# Shaping a nanobody against a WGR domain

The target is a WGR domain-containing protein from Alphaproteobacteria, possibly one domain of a longer chain. Its sequence is: MDILISYDIADGNPDAHEPLLTAAEKEGLLYVWKGANYVNRLPNTTLWGIFDSAEAANEAFDRALKKVGRDLGYTVKLEKRATTPMGSSLVTSDTRKKPETR

The starting nanobody is: EVQLVESGGGVVQPGGSLRLSCAASGFHFKLYDFSWVRQAPGKGPEWVSSIEFRGGNTLYADSVKGRFTISRDNSKNTLYLQMNSLRPEDTALYYCARDLGYLLKGGEPVSSQGTLVTVSS

Computed backbone of the complex, before any changes:
């Protein structure tokens, strides 16, 4: 099922926000979402993926968060997270592209 | 490391068939759309076909509709292009490209190196 995750993490040094996007992608959580005609950049603290459950998506997120913490040398604190199956979806983004091969 | 590696090109007579494969590694293949693109000698890239990750929706350039079939096997992380009724104008370097990853870093799209298809009498 399609799952959406919205999250906040604490600020740290080095910054964890961008490394988390990279680690999450390897776990199947992307910061983009494709609608009918465009690949859209999601809000900065929002990820999408396909999982069997919201719990499976949270487990993938937790693995990414731990990976970032190991890489940066400190525990990245999760401040907030909301995880939900997606229904019919509307995405507005000022950062979007048609597929680059068309 | 994110990679796409294509194979299956070669020389074939007009009216013949070839099947191209594009093997993927280093990313979650099932989350991405894919495309085949071709580039004939001395010309720019031409989009050939795309397949969406959802439900296998497919799109084709008018020049290949009814002759080419794109498909994917998510269990093998592999994209395919079945090319039938080949014509001399299909002669080109064919490569596959991942569509969704372009926005993840403000850099290079992920694509394969290309495999040459030559259709000649």
């Amino acid at each position: 099922m399609d799952i959406l995750i919205s999250y906040d993490i604490a600020d740290g040094n080095p910054d964890a926000h961008e490394p988390l996007l990279t680690a999450a992608e390897k776990e199947g959580l992307l910061y983009v979402w494709k609608g009918a005609n465009y690949v859209n950049r999601l809000p900065n603290t929002t990820l999408w993926g396909i999982f069997d459950s919201a719990e499976a998506a949270n487990e993938a997120f937790d693995r990414a968060l731990k990976k970032v913490g190991r890489d940066l040398g400190y525990t990245v604190k999760l401040e907030k997270r909301a995880t939900t199956p997606m229904g019919s979806s509307l995405v507005t983004s000022d950062t979007r592209k048609k597929p680059e091969t068309r | 490391e994110v990679q796409l590696v294509e194979s299956g090109g070669g020389v074939v007579q007009p009216g013949g068939s070839l099947r191209l494969s594009c093997a993927a590694s280093g990313f979650h293949f099932k989350l991405y759309d894919f495309s085949w693109v071709r580039q004939a000698p001395g010309k720019g890239p031409e989009w050939v076909s795309s397949i969406e990750f959802r439900g296998g929706n497919t799109l084709y350039a008018d020049s290949v509709k009814g002759r080419f079939t794109i498909s994917r096997d998510n269990s093998k992380n592999t994209l395919y292009l079945q090319m039938n009724s080949l014509r001399p104008e299909d002669t080109a370097l064919y490569y596959c490209a991942r569509d969704l990853g372009y926005l993840l870093k403000g850099g290079e799209p992920v694509s394969s190196q290309g495999t040459l298809v030559t259709v000649s009498s």

The site spans strands, loops and part of a helix. Target L30, W48 and I50 form a hydrophobic patch, V32 and V39 add more nonpolar surface, and D2, E25, K34, K97 and R102 supply charges. Numbering is sequential along each chain, with no antibody scheme.

All structures and binding effects here are computed, not measured. Each mutant is compared with its parent, the best design so far.

## Around the target's L30 and I50

The first mutant is L31→Y + G106→D. Binder L31 rests on target G28, L30 and I50, while G106 has no steady contact. Relative to the parent, predicted binding improves, and this mutant becomes the parent.

In a shifted pose, binder Y31 lies against target L30, W48 and I50 and hydrogen-bonds to the backbone of G28 and I50, while its own backbone bonds to target K34. Binder D106 forms a salt bridge with target K97, though it sits near the like-charged E100. Tyrosine plausibly suits a greasy patch edged by backbone polar groups, but either replacement could supply the gain.

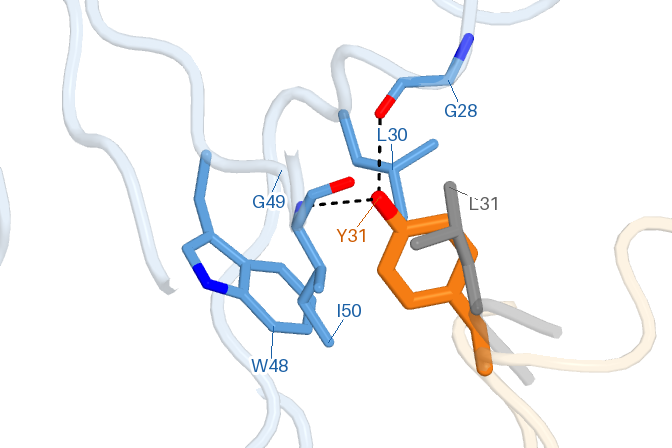
Binder L31→Y beside target L30, W48 and I50, with the old side chain gray, the new one orange and target residues blue. Throughout, dashed lines are the polar contacts of just the one model drawn; the text counts only contacts that most of the models share.

Next comes H28→F + F53→W. Binder H28 hydrogen-bonds to the backbone of target E25 and touches G28, and binder F53 leans on target K34 and W48. This mutant is predicted to underperform the parent by a wide margin, and it cannot be placed reliably. Phenylalanine cannot make histidine's hydrogen bond, and tryptophan may be too large.

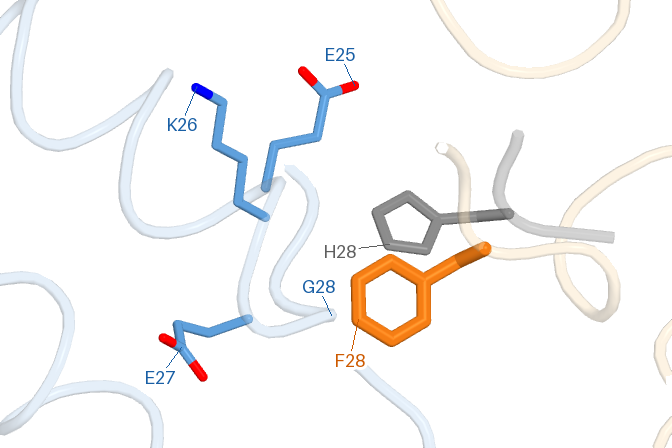
Binder H28→F beside target E25, K26, E27 and G28.

In Y102→F + D106→G, the binder's original tyrosine hydrogen-bonds to target E25 and touches L30, and its aspartate pairs with target K97. What these replacements do is sharply reduce predicted binding. No trustworthy pose emerges, perhaps because two polar links vanish together.

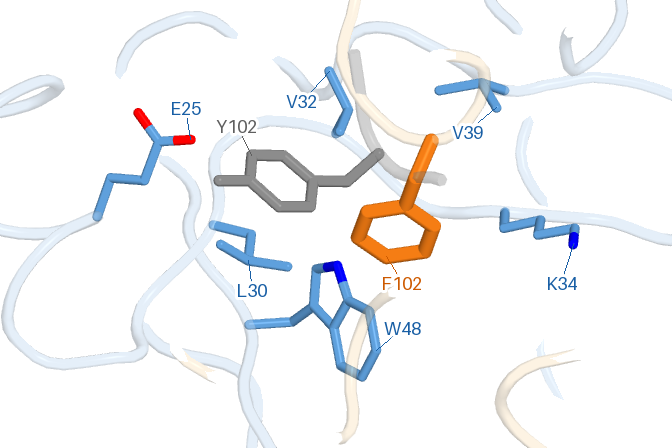
Binder Y102→F among target E25, L30, V32 and K34.

Y31→T + E52→W alters the binder's tyrosine on the target's I50 patch and a glutamate with no steady partner. The likely effect is that binding gets much weaker. The model settles on no clear placement. Threonine probably cannot span the patch, although the added tryptophan could also interfere.

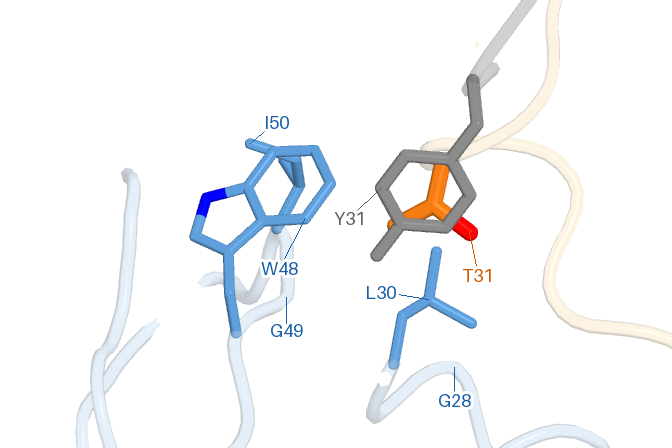
Binder Y31→T over target L30, W48 and I50.

Y31→L + D106→Y restores the binder's leucine on that patch and replaces the aspartate paired with target K97. Relative to the parent, computed binding deteriorates. The pose shifts, with binder L31 still covering the patch and Y106 touching target T22. The hydrogen bonds from position 31 and the salt bridge are gone, which suggests that nonpolar contact alone does not make up for them.

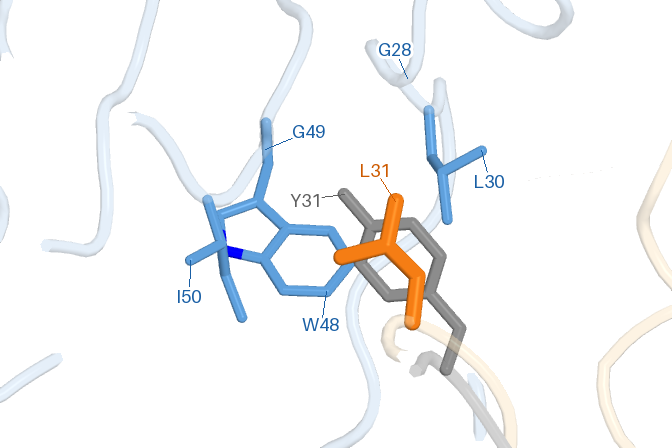
Binder Y31→L against target G28, L30, W48 and I50.

## The target's valines and surrounding charges

L104→W enlarges a binder leucine that contacts target V32, V39, R41 and R96. The mutant is expected to fall far short of the parent. It has no dependable pose to inspect, but the rigid indole may not fit where leucine does.

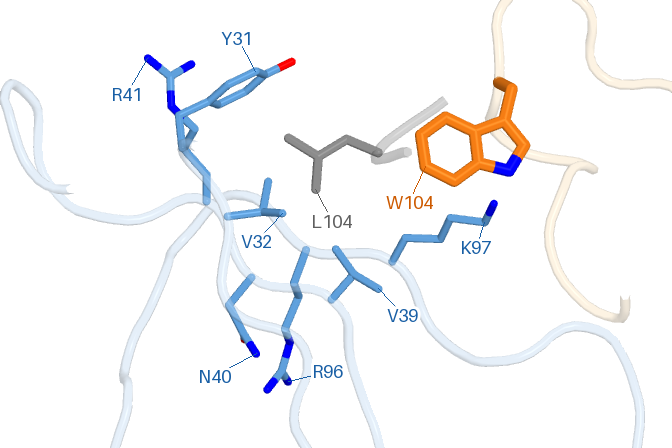
Binder L104→W laid onto the parent's pose, near target V32, V39, R41 and R96.

Y31→N + D106→R again changes the binder residues facing the target's I50 patch and K97. In the model, the pair greatly reduces binding and leaves the placement uncertain. Asparagine lacks the ring's broad surface, and arginine puts a positive charge where a lysine was the partner, so both are plausible causes.

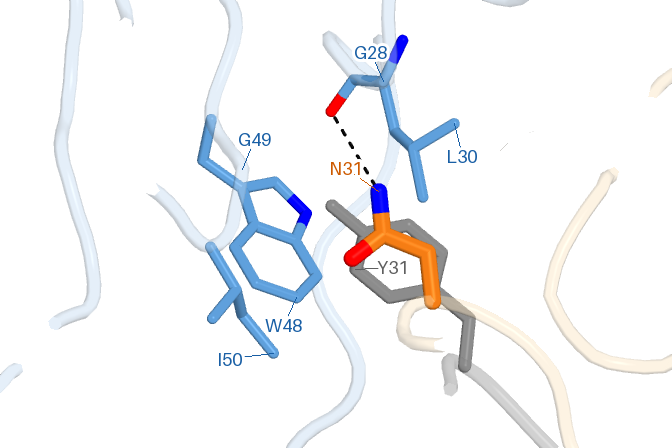
Binder Y31→N near target G28, L30, W48 and I50.

R54→H + D106→Q replaces two salt-bridging residues, binder R54 at target D2 and binder D106 at target K97. The likely effect is much weaker binding. No convincing complex forms in the model, perhaps because these largely neutral side chains cannot sustain either charge pair.

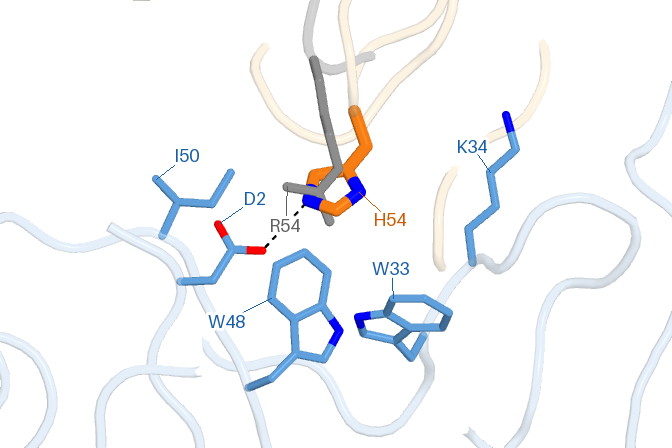
Binder R54→H beside target D2, W48 and I50.

R54→V + D106→N exchanges the same partners of target D2 and K97 for shorter side chains. Predicted binding deteriorates steeply, again without a reliable pose. This fits a role for the charges, though it does not show which matters more.

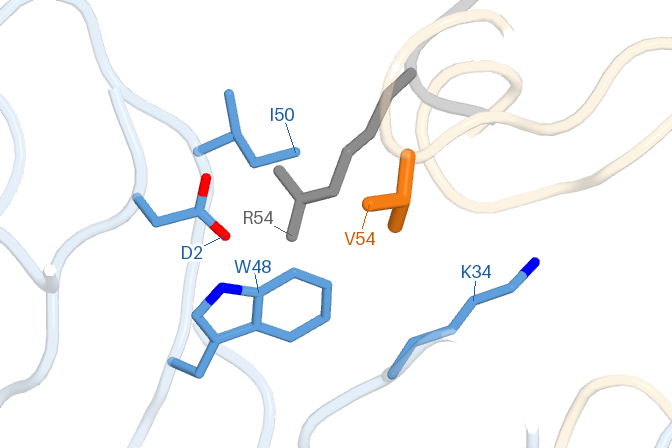
Binder R54→V laid onto the parent's pose, near target D2, K34, W48 and I50.

D33→Y changes a binder aspartate that bridges to target K34 and R102. This mutant is predicted to underperform the parent. Its pose is uncertain, but a small acid presumably suits two positive neighbours better than a bulky neutral ring does.

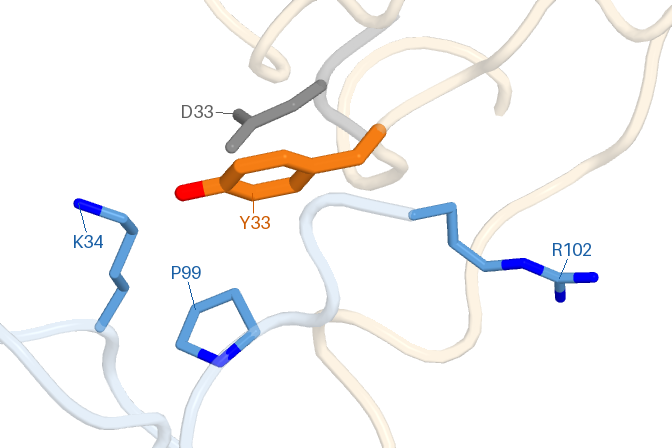
Binder D33→Y near target K34, P99 and R102.

## Around the target's K34

G101→L adds a side chain where the binder only grazes target K34 and V39. What it does is boost predicted binding greatly, and the mutant becomes the parent, carrying Y31 and D106 with it.

Binder L101 now rests against target K34. The pose shifts, and binder Y102 leaves target L30 for V39, K97 and P99. Leucine probably fills spare room along the lysine's hydrocarbon stem, and the rearranged loop may add to the benefit.

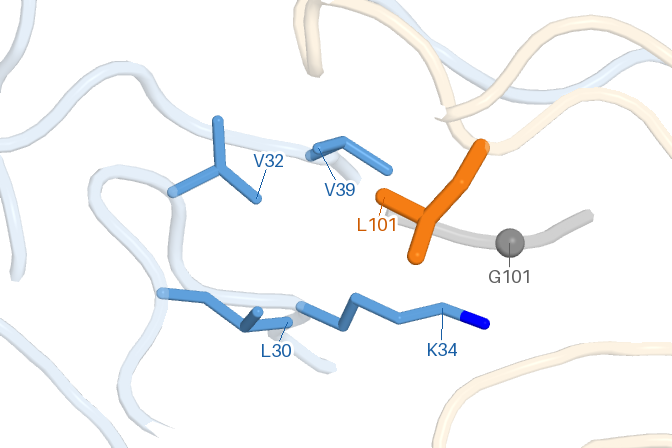
Binder G101→L among target L30, V32, K34 and V39.

F53→Y adds a hydroxyl to the binder ring lying on target K34 and W48. The likely effect is that binding gets far weaker. Binder Y53 keeps both contacts and even gains a hydrogen bond to the backbone of target K34, so the contacts do not explain the loss. One possibility is the cost of stripping water from the hydroxyl.

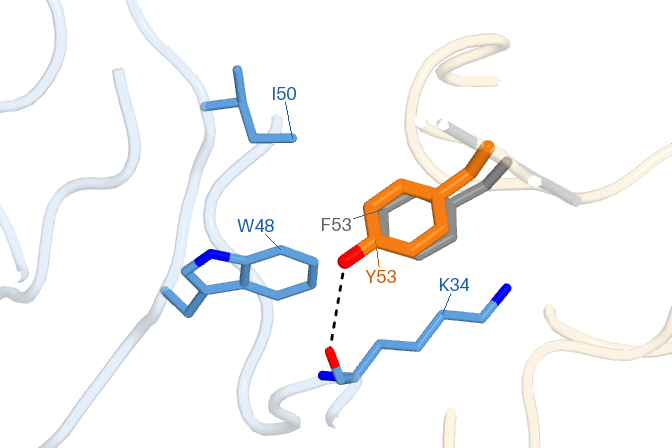
Binder F53→Y against target K34, W48 and I50.

## The target's T95–K97 strand

In Y102→F + L103→D, binder Y102 starts on target V39, K97 and P99, with a hydrogen bond to the E100 backbone. Binder L103 lies on target N40, T95, R96 and K97. Relative to the parent, modelled binding deteriorates severely.

Binder F102 now sits along the strand, while D103 leaves it for the target's Y31, and binder K105 loses its backbone bond to that residue. A charged group is probably a poor substitute for leucine's packing, though the lost hydroxyl may contribute.

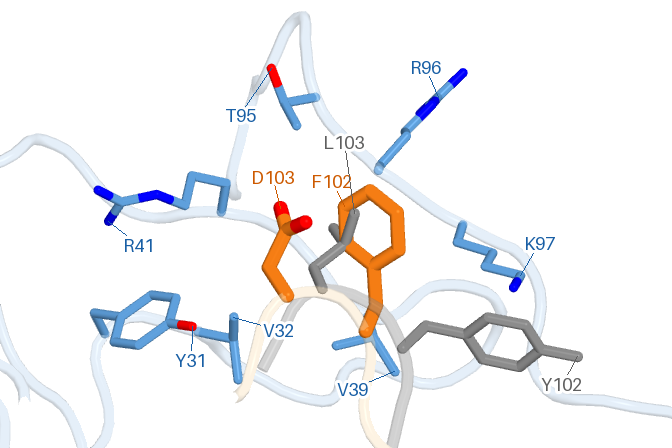
Binder Y102→F + L103→D near target Y31, V39, T95, R96 and K97.

R54→K + L103→W changes the binder's partner for target D2 and the same leucine on the strand. The mutant is computed to trail the parent badly and has no credible pose. Lysine keeps the charge but not arginine's reach or geometry, and tryptophan may crowd the strand.

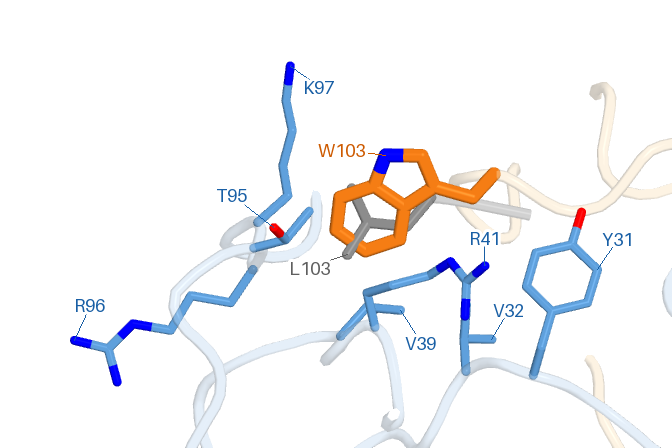
Binder L103→W beside target V39, T95, R96 and K97.

## The target's I50 and its neighbours

In K30→I + L100→P, binder K30 touches target I50 and hydrogen-bonds to its backbone, while binder L100 has no steady contact. Together the replacements boost predicted binding, and the mutant becomes the parent.

Binder I30 keeps the contact with target I50 without the hydrogen bond. P100 still has no steady partner, but neighbouring L101 now reaches target V39. A better hydrophobic match, a stiffer loop or both could be responsible.

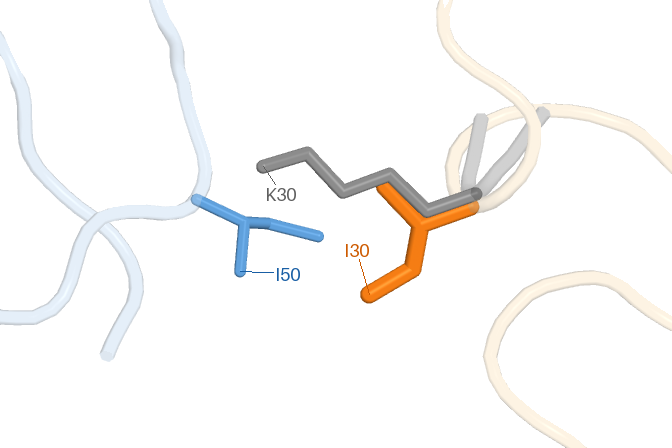
Binder K30→I next to target I50.

Y31→L + Y102→F replaces two binder tyrosines, the first bonded to the backbone of target G28 and I50, the second resting on target K97 and P99. The likely effect is that binding gets weaker. Binder F102 keeps its contacts, whereas L31 retains most of its packing but loses both side-chain hydrogen bonds. That points toward position 31 without isolating it.

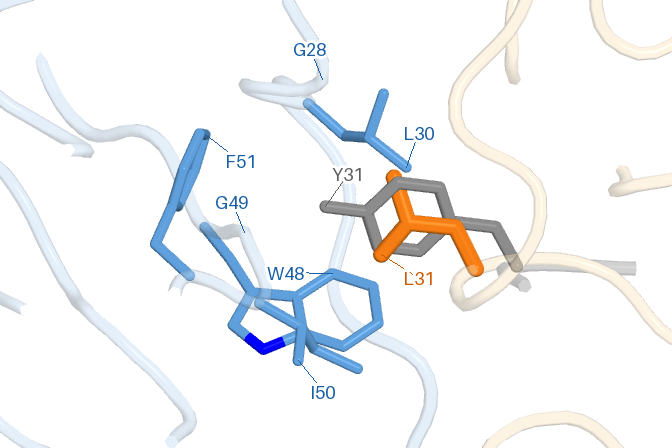
Binder Y31→L over target G28, L30, W48, G49 and I50.

## What this target wants

The best design carries K30→I + L31→Y + L100→P + G101→L + G106→D. It is predicted to bind far better than the start, with moderate confidence in the modelled interface. Its sequence is: EVQLVESGGGVVQPGGSLRLSCAASGFHFIYYDFSWVRQAPGKGPEWVSSIEFRGGNTLYADSVKGRFTISRDNSKNTLYLQMNSLRPEDTALYYCARDPLYLLKDGEPVSSQGTLVTVSS

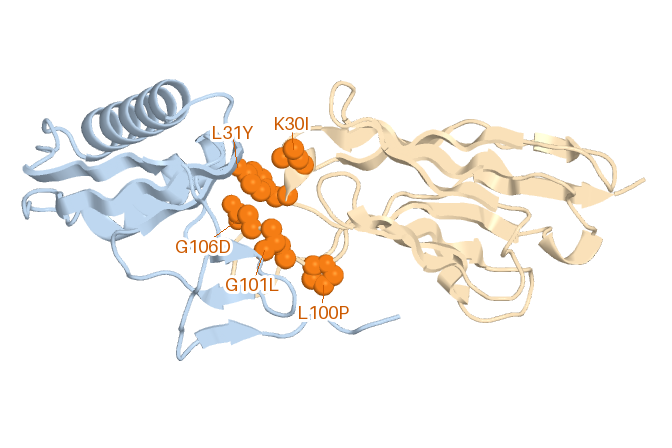
The whole final complex, with the target pale blue, the binder pale orange and side chains that differ from the start as orange spheres.

The predictions favor tyrosine at binder position 31, covering the target's L30, W48 and I50 while bonding to nearby backbone. They also favor leucine at 101 against target K34 and V39, the only gain traced to a single replacement. Binder F53 on target K34 and W48 and the leucines at 103 and 104 complete the main packing, and I30 and P100 are favored as a pair.

Among charges, the models favor binder D33 opposite target K34 and, less directly, binder R54 opposite target D2. Every mutant that removes binder D106 fares worse, but none changes it alone. In the final model it sits by the like-charged target E25 with no bridge to K97, so its role remains uncertain.

The predictions argue against tyrosine at binder positions 33 and 53 and tryptophan at 104. From paired replacements only, they also discourage a smaller residue at 31 and aspartate or tryptophan at 103.